Designing a minibinder against Testin

The target is Testin, possibly a single domain of it: MGYPLQSSGAPGDYGLPYSWGHRKDIVKHWEACFRCKLNMKEGDPAVYAERAGYDKLWHPPCFVCCICSELLVDMIYFWKKGKLYCGRHYCDTEKPRCAGCDELIFSNEYTQAEGQNWHLKHFCCFECDCVLAGEIYVMVNDKPVCKPCYVKLHAAVCQCCHNVIDPEAQRVTYGNYNWHASADCFLCSCCGKCLMGQKFMPVEGMLFCSVECKKKVMS

The starting binder has 89 residues: GLRRAEIITDPNATREFLDFIKGPIDRVRNSFEHTRILPVEGYLKLLRILREVLRAMYLQAELKEDEKAIKYIEELLKEIEELMEEIRS

Computed backbone of the complex, before any changes:
Amino acid sequence: MGYPLQSSGAPGDYGLPYSWGHRKDIVKHWEACFRCKLNMKEGDPAVYAERAGYDKLWHPPCFVCCICSELLVDMIYFWKKGKLYCGRHYCDTEKPRCAGCDELIFSNEYTQAEGQNWHLKHFCCFECDCVLAGEIYVMVNDKPVCKPCYVKLHAAVCQCCHNVIDPEAQRVTYGNYNWHASADCFLCSCCGKCLMGQKFMPVEGMLFCSVECKKKVMS
Amino acid sequence: GLRRAEIITDPNATREFLDFIKGPIDRVRNSFEHTRILPVEGYLKLLRILREVLRAMYLQAELKEDEKAIKYIEELLKEIEELMEEIRS
Repeated sequence: MGYPLQSSGAPGDYGLPYSWGHRKDIVKHWEACFRCKLNMKEGDPAVYAERAGYDKLWHPPCFVCCICSELLVDMIYFWKKGKLYCGRHYCDTEKPRCAGCDELIFSNEYTQAEGQNWHLKHFCCFECDCVLAGEIYVMVNDKPVCKPCYVKLHAAVCQCCHNVIDPEAQRVTYGNYNWHASADCFLCSCCGKCLMGQKFMPVEGMLFCSVECKKKVMS
Repeated sequence: GLRRAEIITDPNATREFLDFIKGPIDRVRNSFEHTRILPVEGYLKLLRILREVLRAMYLQAELKEDEKAIKYIEELLKEIEELMEEIRS
């Protein structure tokens, strides 16, 4: 059962969004080049493009792809949202491109993560290569890591309660030591005073609210 | 902290893009047969671009075992190859 082919069958289908034919002509009145905005002199060669409208003209060297500057004179051009494109960069405006393999994504589903697009199977945990599409992950040293690998290999452990600190939980870090930023865990190791928002003295894996408490433990 | 890798779904994305490719192929054929308003290299460059896109789509369709898409892409690739041979001759 094949899909019906319709190049211009839908309402509002104004035909194809690209054209291969441009028109060369001679400037008859002073006008500004659409790209560089500099005046064009009477008698200068100009390029017009049907899809952009004949109210716009270009210097021949200015008739270029807006992304890569490939010259489009006598070539196939594409016009979209007021800009000229070569075929590659026009396709980039129509389909997402996979950050993993640098190919366009034509499937009905894809992964969006880290401000980029990915084929479903191309966004994976750095440690174990499991597919992360639809999953929760953590970025560690600019690499995506699945939650199980994060807990096993990278998670901070609270020095007070010895539980893994959830990546979303606020924490206090000093050197290689971590504490939950909470009244239950960020405490003086001597007297148990909450140190949230207070002066504190970190010594190895211990915290003290004062020199007095430090001396009691460390004498 | 925690992030989610979102799955984006566009149920018509493949069909709409394939329709987008068929139109240009038909216009190249019609122009070459009746008007020849482009140089040969212009026709060939457009067809090479379309072929590259279709080859990428073919690989993705094979991975998903989408038999309808595979068959349709094969037909479009055959049409492109035949048209390129005709244009070169």

The binder's strand pairs with the target backbone around Y110, Q112 and Y137. Its first two helices lie across target F106 and reach toward target Y18 and I76. All structures and outcomes here are computed predictions, not measurements. Each step mutates the incumbent, the best design so far. Residues belong to the binder unless marked as the target's.

1. Could you tell me whether A56I with L59R improves affinity? Result: Yes, predicted affinity improves greatly, and both are kept. In helix 2, A56 only grazes the target, whereas the larger I56 rests against target F106. L59 has no lasting partner, but R59 forms a salt bridge with target E103. Added hydrophobic burial and charge pairing could both contribute.

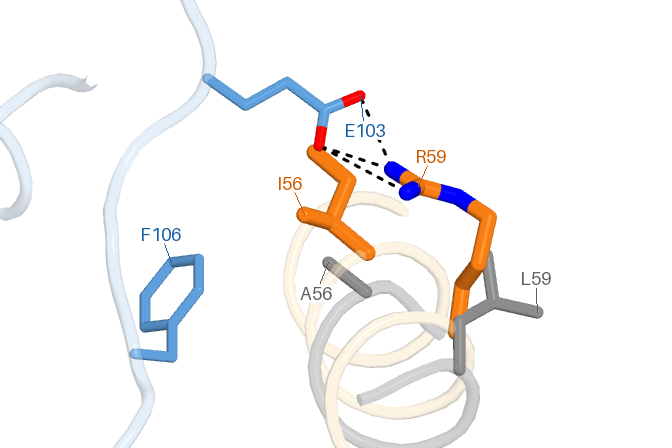
A56I and L59R beside target E103 and F106, with old side chains gray, new ones orange and target residues blue. These views use one predicted model apiece and draw its polar contacts as dashes; the discussion ignores those that don't recur across predictions.

2. What do Q60A and K64D do to binding? Result: They weaken predicted binding sharply, so the incumbent stays. Q60, in helix 2, hydrogen-bonds to target H119 and the backbone of target L104 and F106. Alanine still touches that loop but cannot make these bonds. D64 gains hydrogen bonds nearby that K64 lacks, while A13 and T14 lose theirs to target N108. The new bonds apparently fail to compensate.

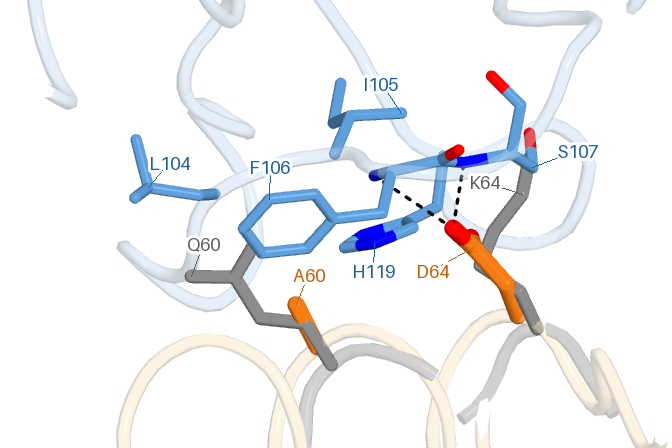
Q60A and K64D near target L104, F106, S107 and H119, with the old binder overlaid on the new pose.

3. I'm worried R3N and E52W might wreck binding. Should I be? Result: Yes, binding is predicted to worsen greatly, and neither is kept. On the strand, N3 preserves the backbone bond to target Y137 but loses arginine's salt bridge to target E114 and contact with target M139. In helix 2, W52 gives up a salt bridge to target R88 and finds no stable replacement. This step alone cannot separate the losses.

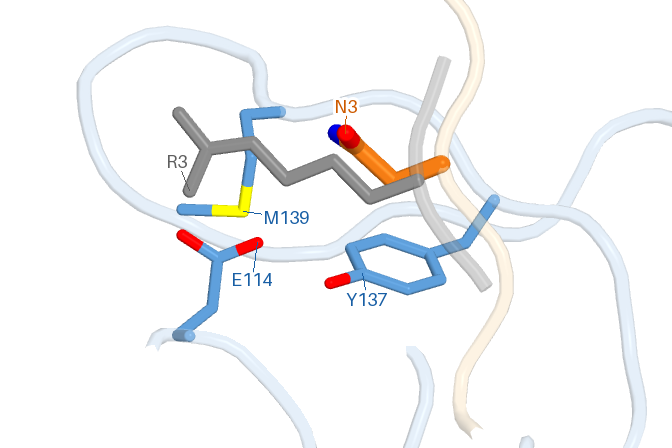
R3N beside target E114, Y137 and M139.

4. Up, down, or flat: binding after L2H and D10T? Result: Far down in the prediction, so the incumbent stands. These loop positions flank the strand: L2 lies against target I136, P167 and E168, and D10 shares a backbone hydrogen bond with target N108. The mutant cannot be placed reliably on the target, so its contacts offer no explanation.

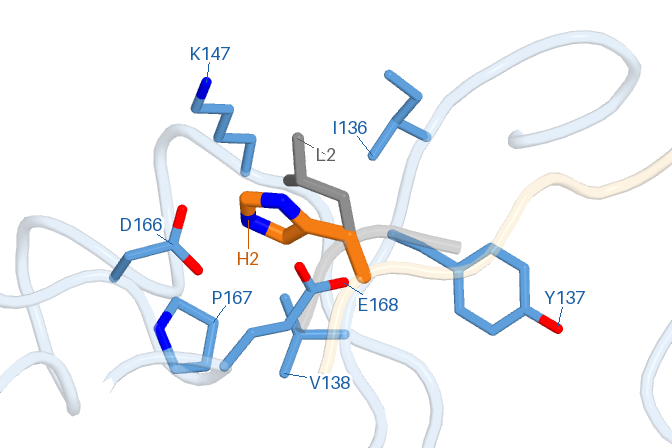
L2H near target I136, P167 and E168.

5. Would you tell me whether L2E with R27L improves affinity? Result: Yes, modelled affinity improves, and both carry forward. E2 keeps leucine's contact with target I136 and adds a salt bridge to target K147, though it sits near the like-charged target D166. In helix 1, L27 exchanges arginine's contact with target Y18 for target Y14, G15, L16 and I76, a largely nonpolar patch suited to leucine. Either mutation could supply the gain.

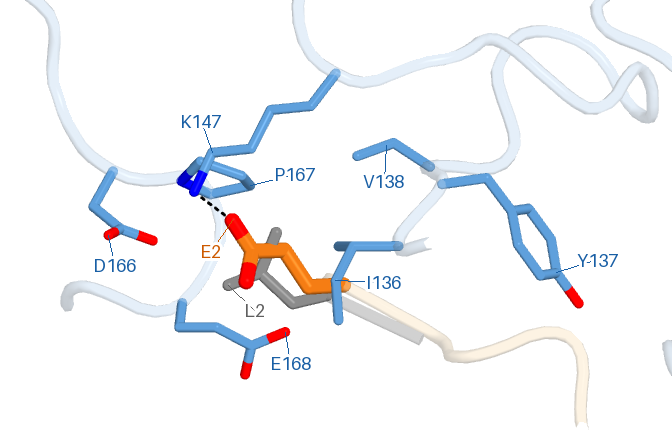
L2E among target I136, K147, D166 and E168.

6. What do G1M and R88K do to binding? Result: Nothing notable; predicted binding holds steady, and the incumbent remains. Position 1 merely brushes the target as glycine or methionine. Binder position 88, in helix 3, makes no persistent contact as arginine or lysine, so little seems to be at stake.

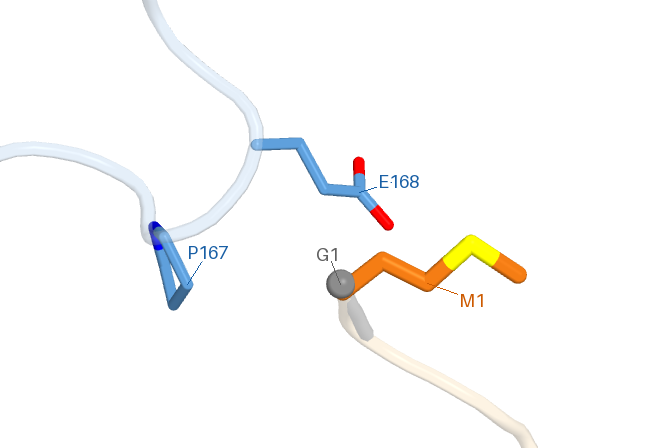
G1M near target P167 and E168.

7. Should I worry that A5Y and F17D might wreck binding? Result: Yes, it is expected to be far weaker, and both are dropped. A5 tucks against target F123 and Y137 while its backbone pairs with the target's. F17, in helix 1, meets target C91, K95 and F106. Tyrosine may crowd the strand, and aspartate may bury a charge, but the mutant has no trustworthy bound model to confirm either idea.

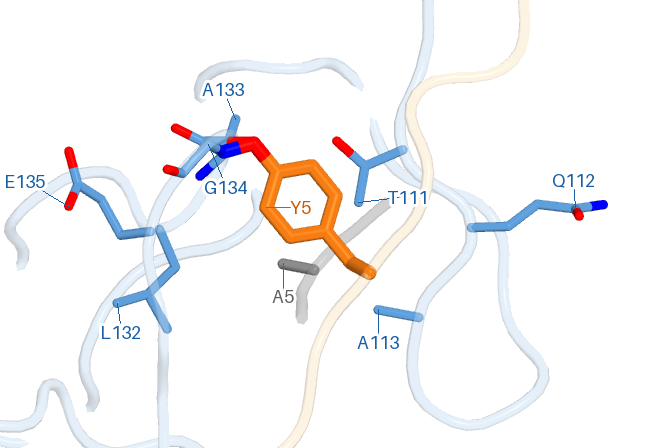
A5Y near target Q112, L132, G134 and E135.

8. Up, down, or flat: binding after R4K and Q60M? Result: Down, as computed, so the incumbent stays. K4 still touches target I136 but loses arginine's hydrogen bond to the backbone of target G134. M60 remains against target H119 without any of glutamine's hydrogen bonds. Together with step 2, this suggests that the amide matters, although neither step isolates it.

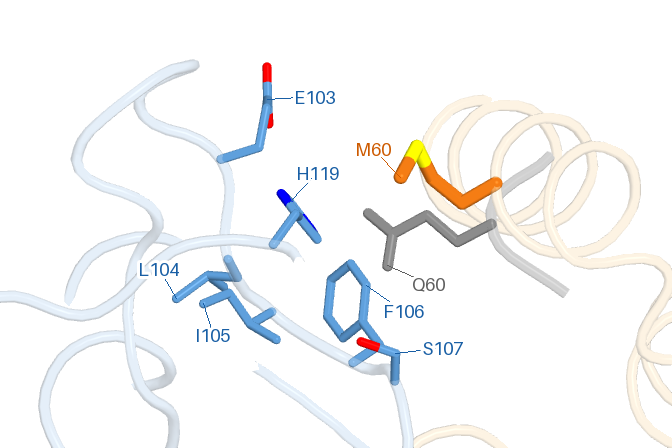
Q60M beside target E103, L104, F106 and H119.

9. Could you tell me whether I49F with K64M improves affinity? Result: Yes, predicted affinity improves, and both helix 2 mutations are kept. I49 hardly reaches the target, whereas the F49 ring lies against target G87, R88 and C91. M64 trades lysine's salt bridge with target E109 for contact with target L120. Better nonpolar packing at either site plausibly explains the gain.

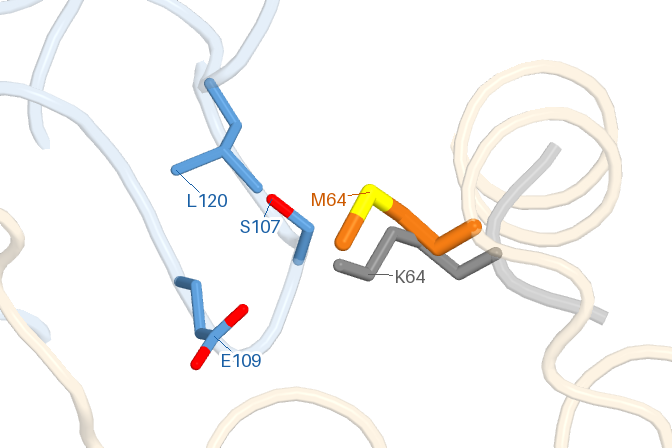
K64M near target S107, E109 and L120.

10. What do G1P and K45M do to binding? Result: They weaken it in the model, and neither is kept. P1, like glycine, only skims the target, but neighbouring E2 loses its backbone hydrogen bond to target E168. In helix 2, K45 leans on target M75, while M45 has no regular partner. Lost packing or proline's rigidity may be responsible.

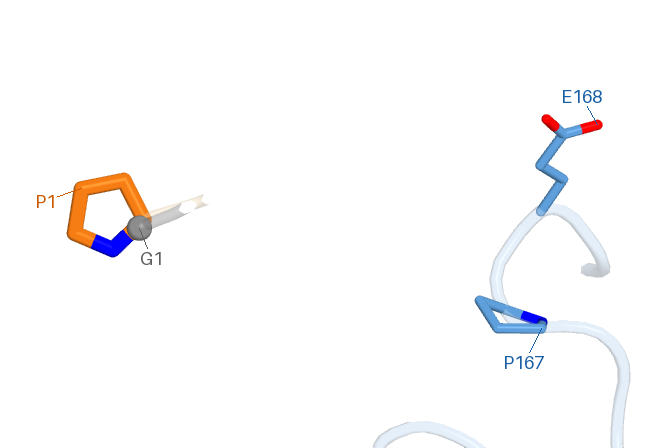
G1P near target P167 and E168.

11. I'm worried R3Y and I7M might wreck binding. Should I be? Result: No, they seem to leave predicted binding alone, and the incumbent stands. Y3 loses the salt bridge to target E114 but retains target Y137 and M139. Along the strand, M7 covers target L120 and A133 much as isoleucine does. The bridge looks dispensable, shifting suspicion in step 3 toward E52W.

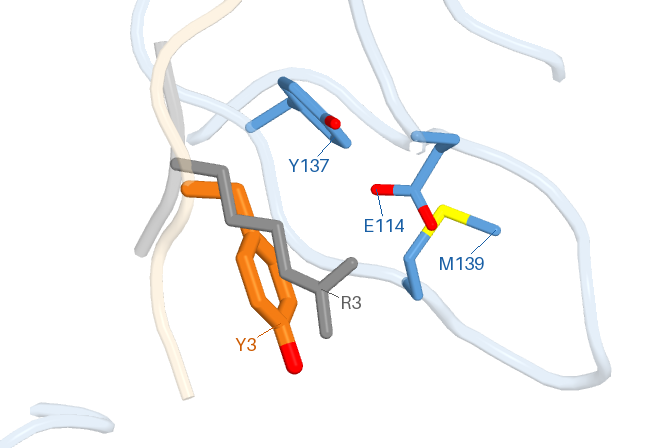
R3Y beside target E114, Y137 and M139.

12. Up, down, or flat: binding after G1H and E2H? Result: Flat, by prediction, so neither is adopted. H1 stays peripheral. H2 loses the salt bridge to target K147 but still touches it and target I136, and removes the like-charge pairing with target D166. Histidine is tolerated here, making D10T the likelier cause in step 4, though the surrounding design differs.

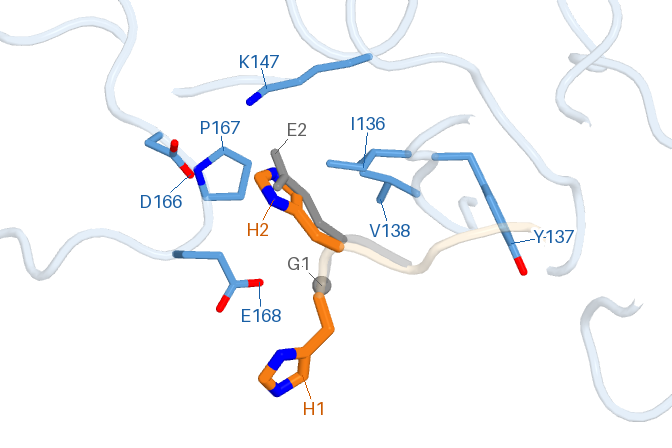
E2H and G1H near target I136, K147, D166 and E168.

13. Would you tell me whether T14S with P24L improves affinity? Result: No, computed affinity is steady, and the incumbent remains. In helix 1, S14 keeps its backbone bond to target N108 but loses threonine's side-chain bonds to target F106 and N108. L24 touches target Y14, as proline does, and adds target F78. These effects may cancel, or both may be small.

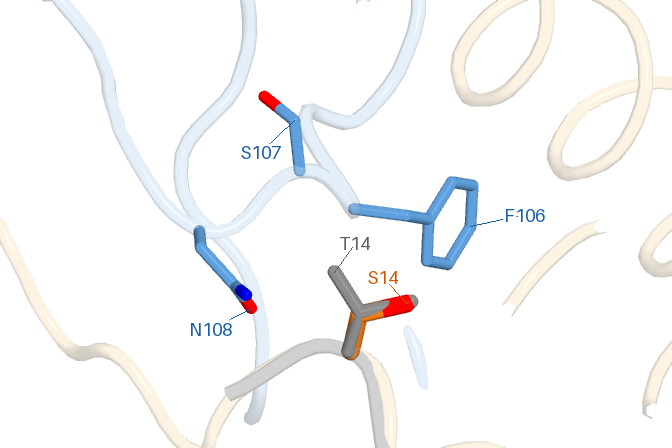
T14S beside target F106, S107 and N108.

14. What do I7Y and F49V do to binding? Result: They weaken predicted binding, and both are dropped. Y7 retains target L120 and A133 and hydrogen-bonds to target E109, while T9 loses its hold on that residue. The shorter V49 gives up phenylalanine's contacts with target G87, R88 and C91. Read with step 9, this suggests that position 49 benefits from bulk, though I7Y may share the cost.

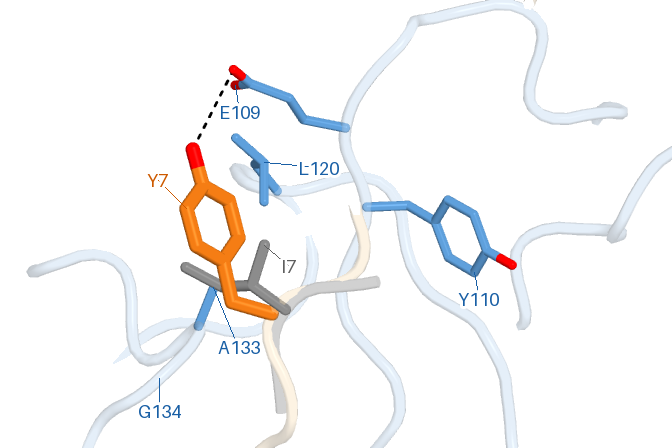
I7Y near target E109, L120 and A133.

15. Should I worry that G1V and R3I might wreck binding? Result: No, modelled binding is about the same, and the incumbent stays. V1 makes only glancing contact. I3 loses target E114 and M139 but keeps both packing and backbone pairing with target Y137, which appear sufficient here.

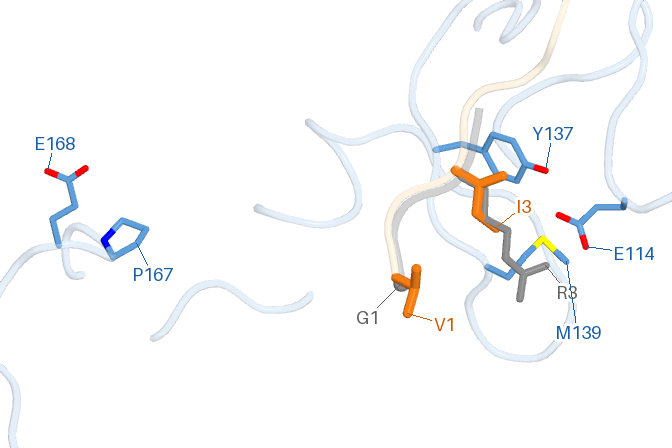
R3I and G1V near target E114, Y137, M139 and E168.

The best design comes from step 9. It carries L2E, R27L, I49F, A56I, L59R and K64M, has a confidently modelled interface, and is predicted to bind far better than the start.

Its sequence is: GERRAEIITDPNATREFLDFIKGPIDLVRNSFEHTRILPVEGYLKLLRFLREVLRIMYRQAELMEDEKAIKYIEELLKEIEELMEEIRS

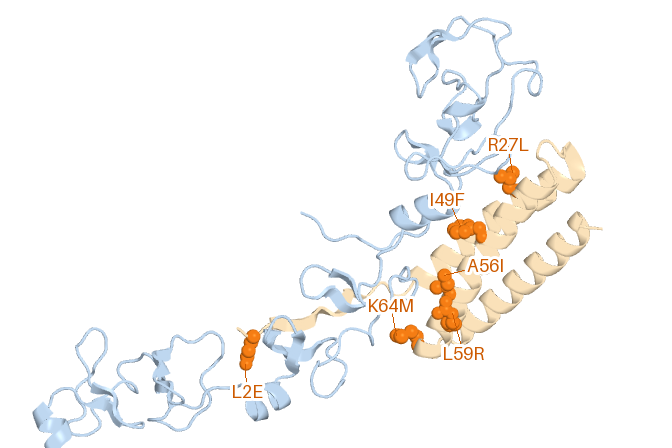
The final complex, with the target pale blue, the binder pale orange and side chains that differ from the start as orange spheres.

Against Testin, the predictions favor a backbone-paired strand supported by helices that cover nonpolar surfaces. That means F17 and I56 at target F106, L27 at target L16 and I76, a large ring at position 49 beside target C91, and M64 at target L120. The favored polar partners are Q60 for target H119 and the nearby backbone, E52 for target R88, and R59 for target E103. Because mutations come in pairs, these individual preferences are inferences.

Positions 1, 2 and 3 accept several side chains, and position 7 accepts methionine. The predictions argue against removing the amide at 60 or the acid at 52, or shrinking 49. They also counsel caution with bulk at 5, aspartate at 17 or 64, threonine at 10, proline at 1 and methionine at 45.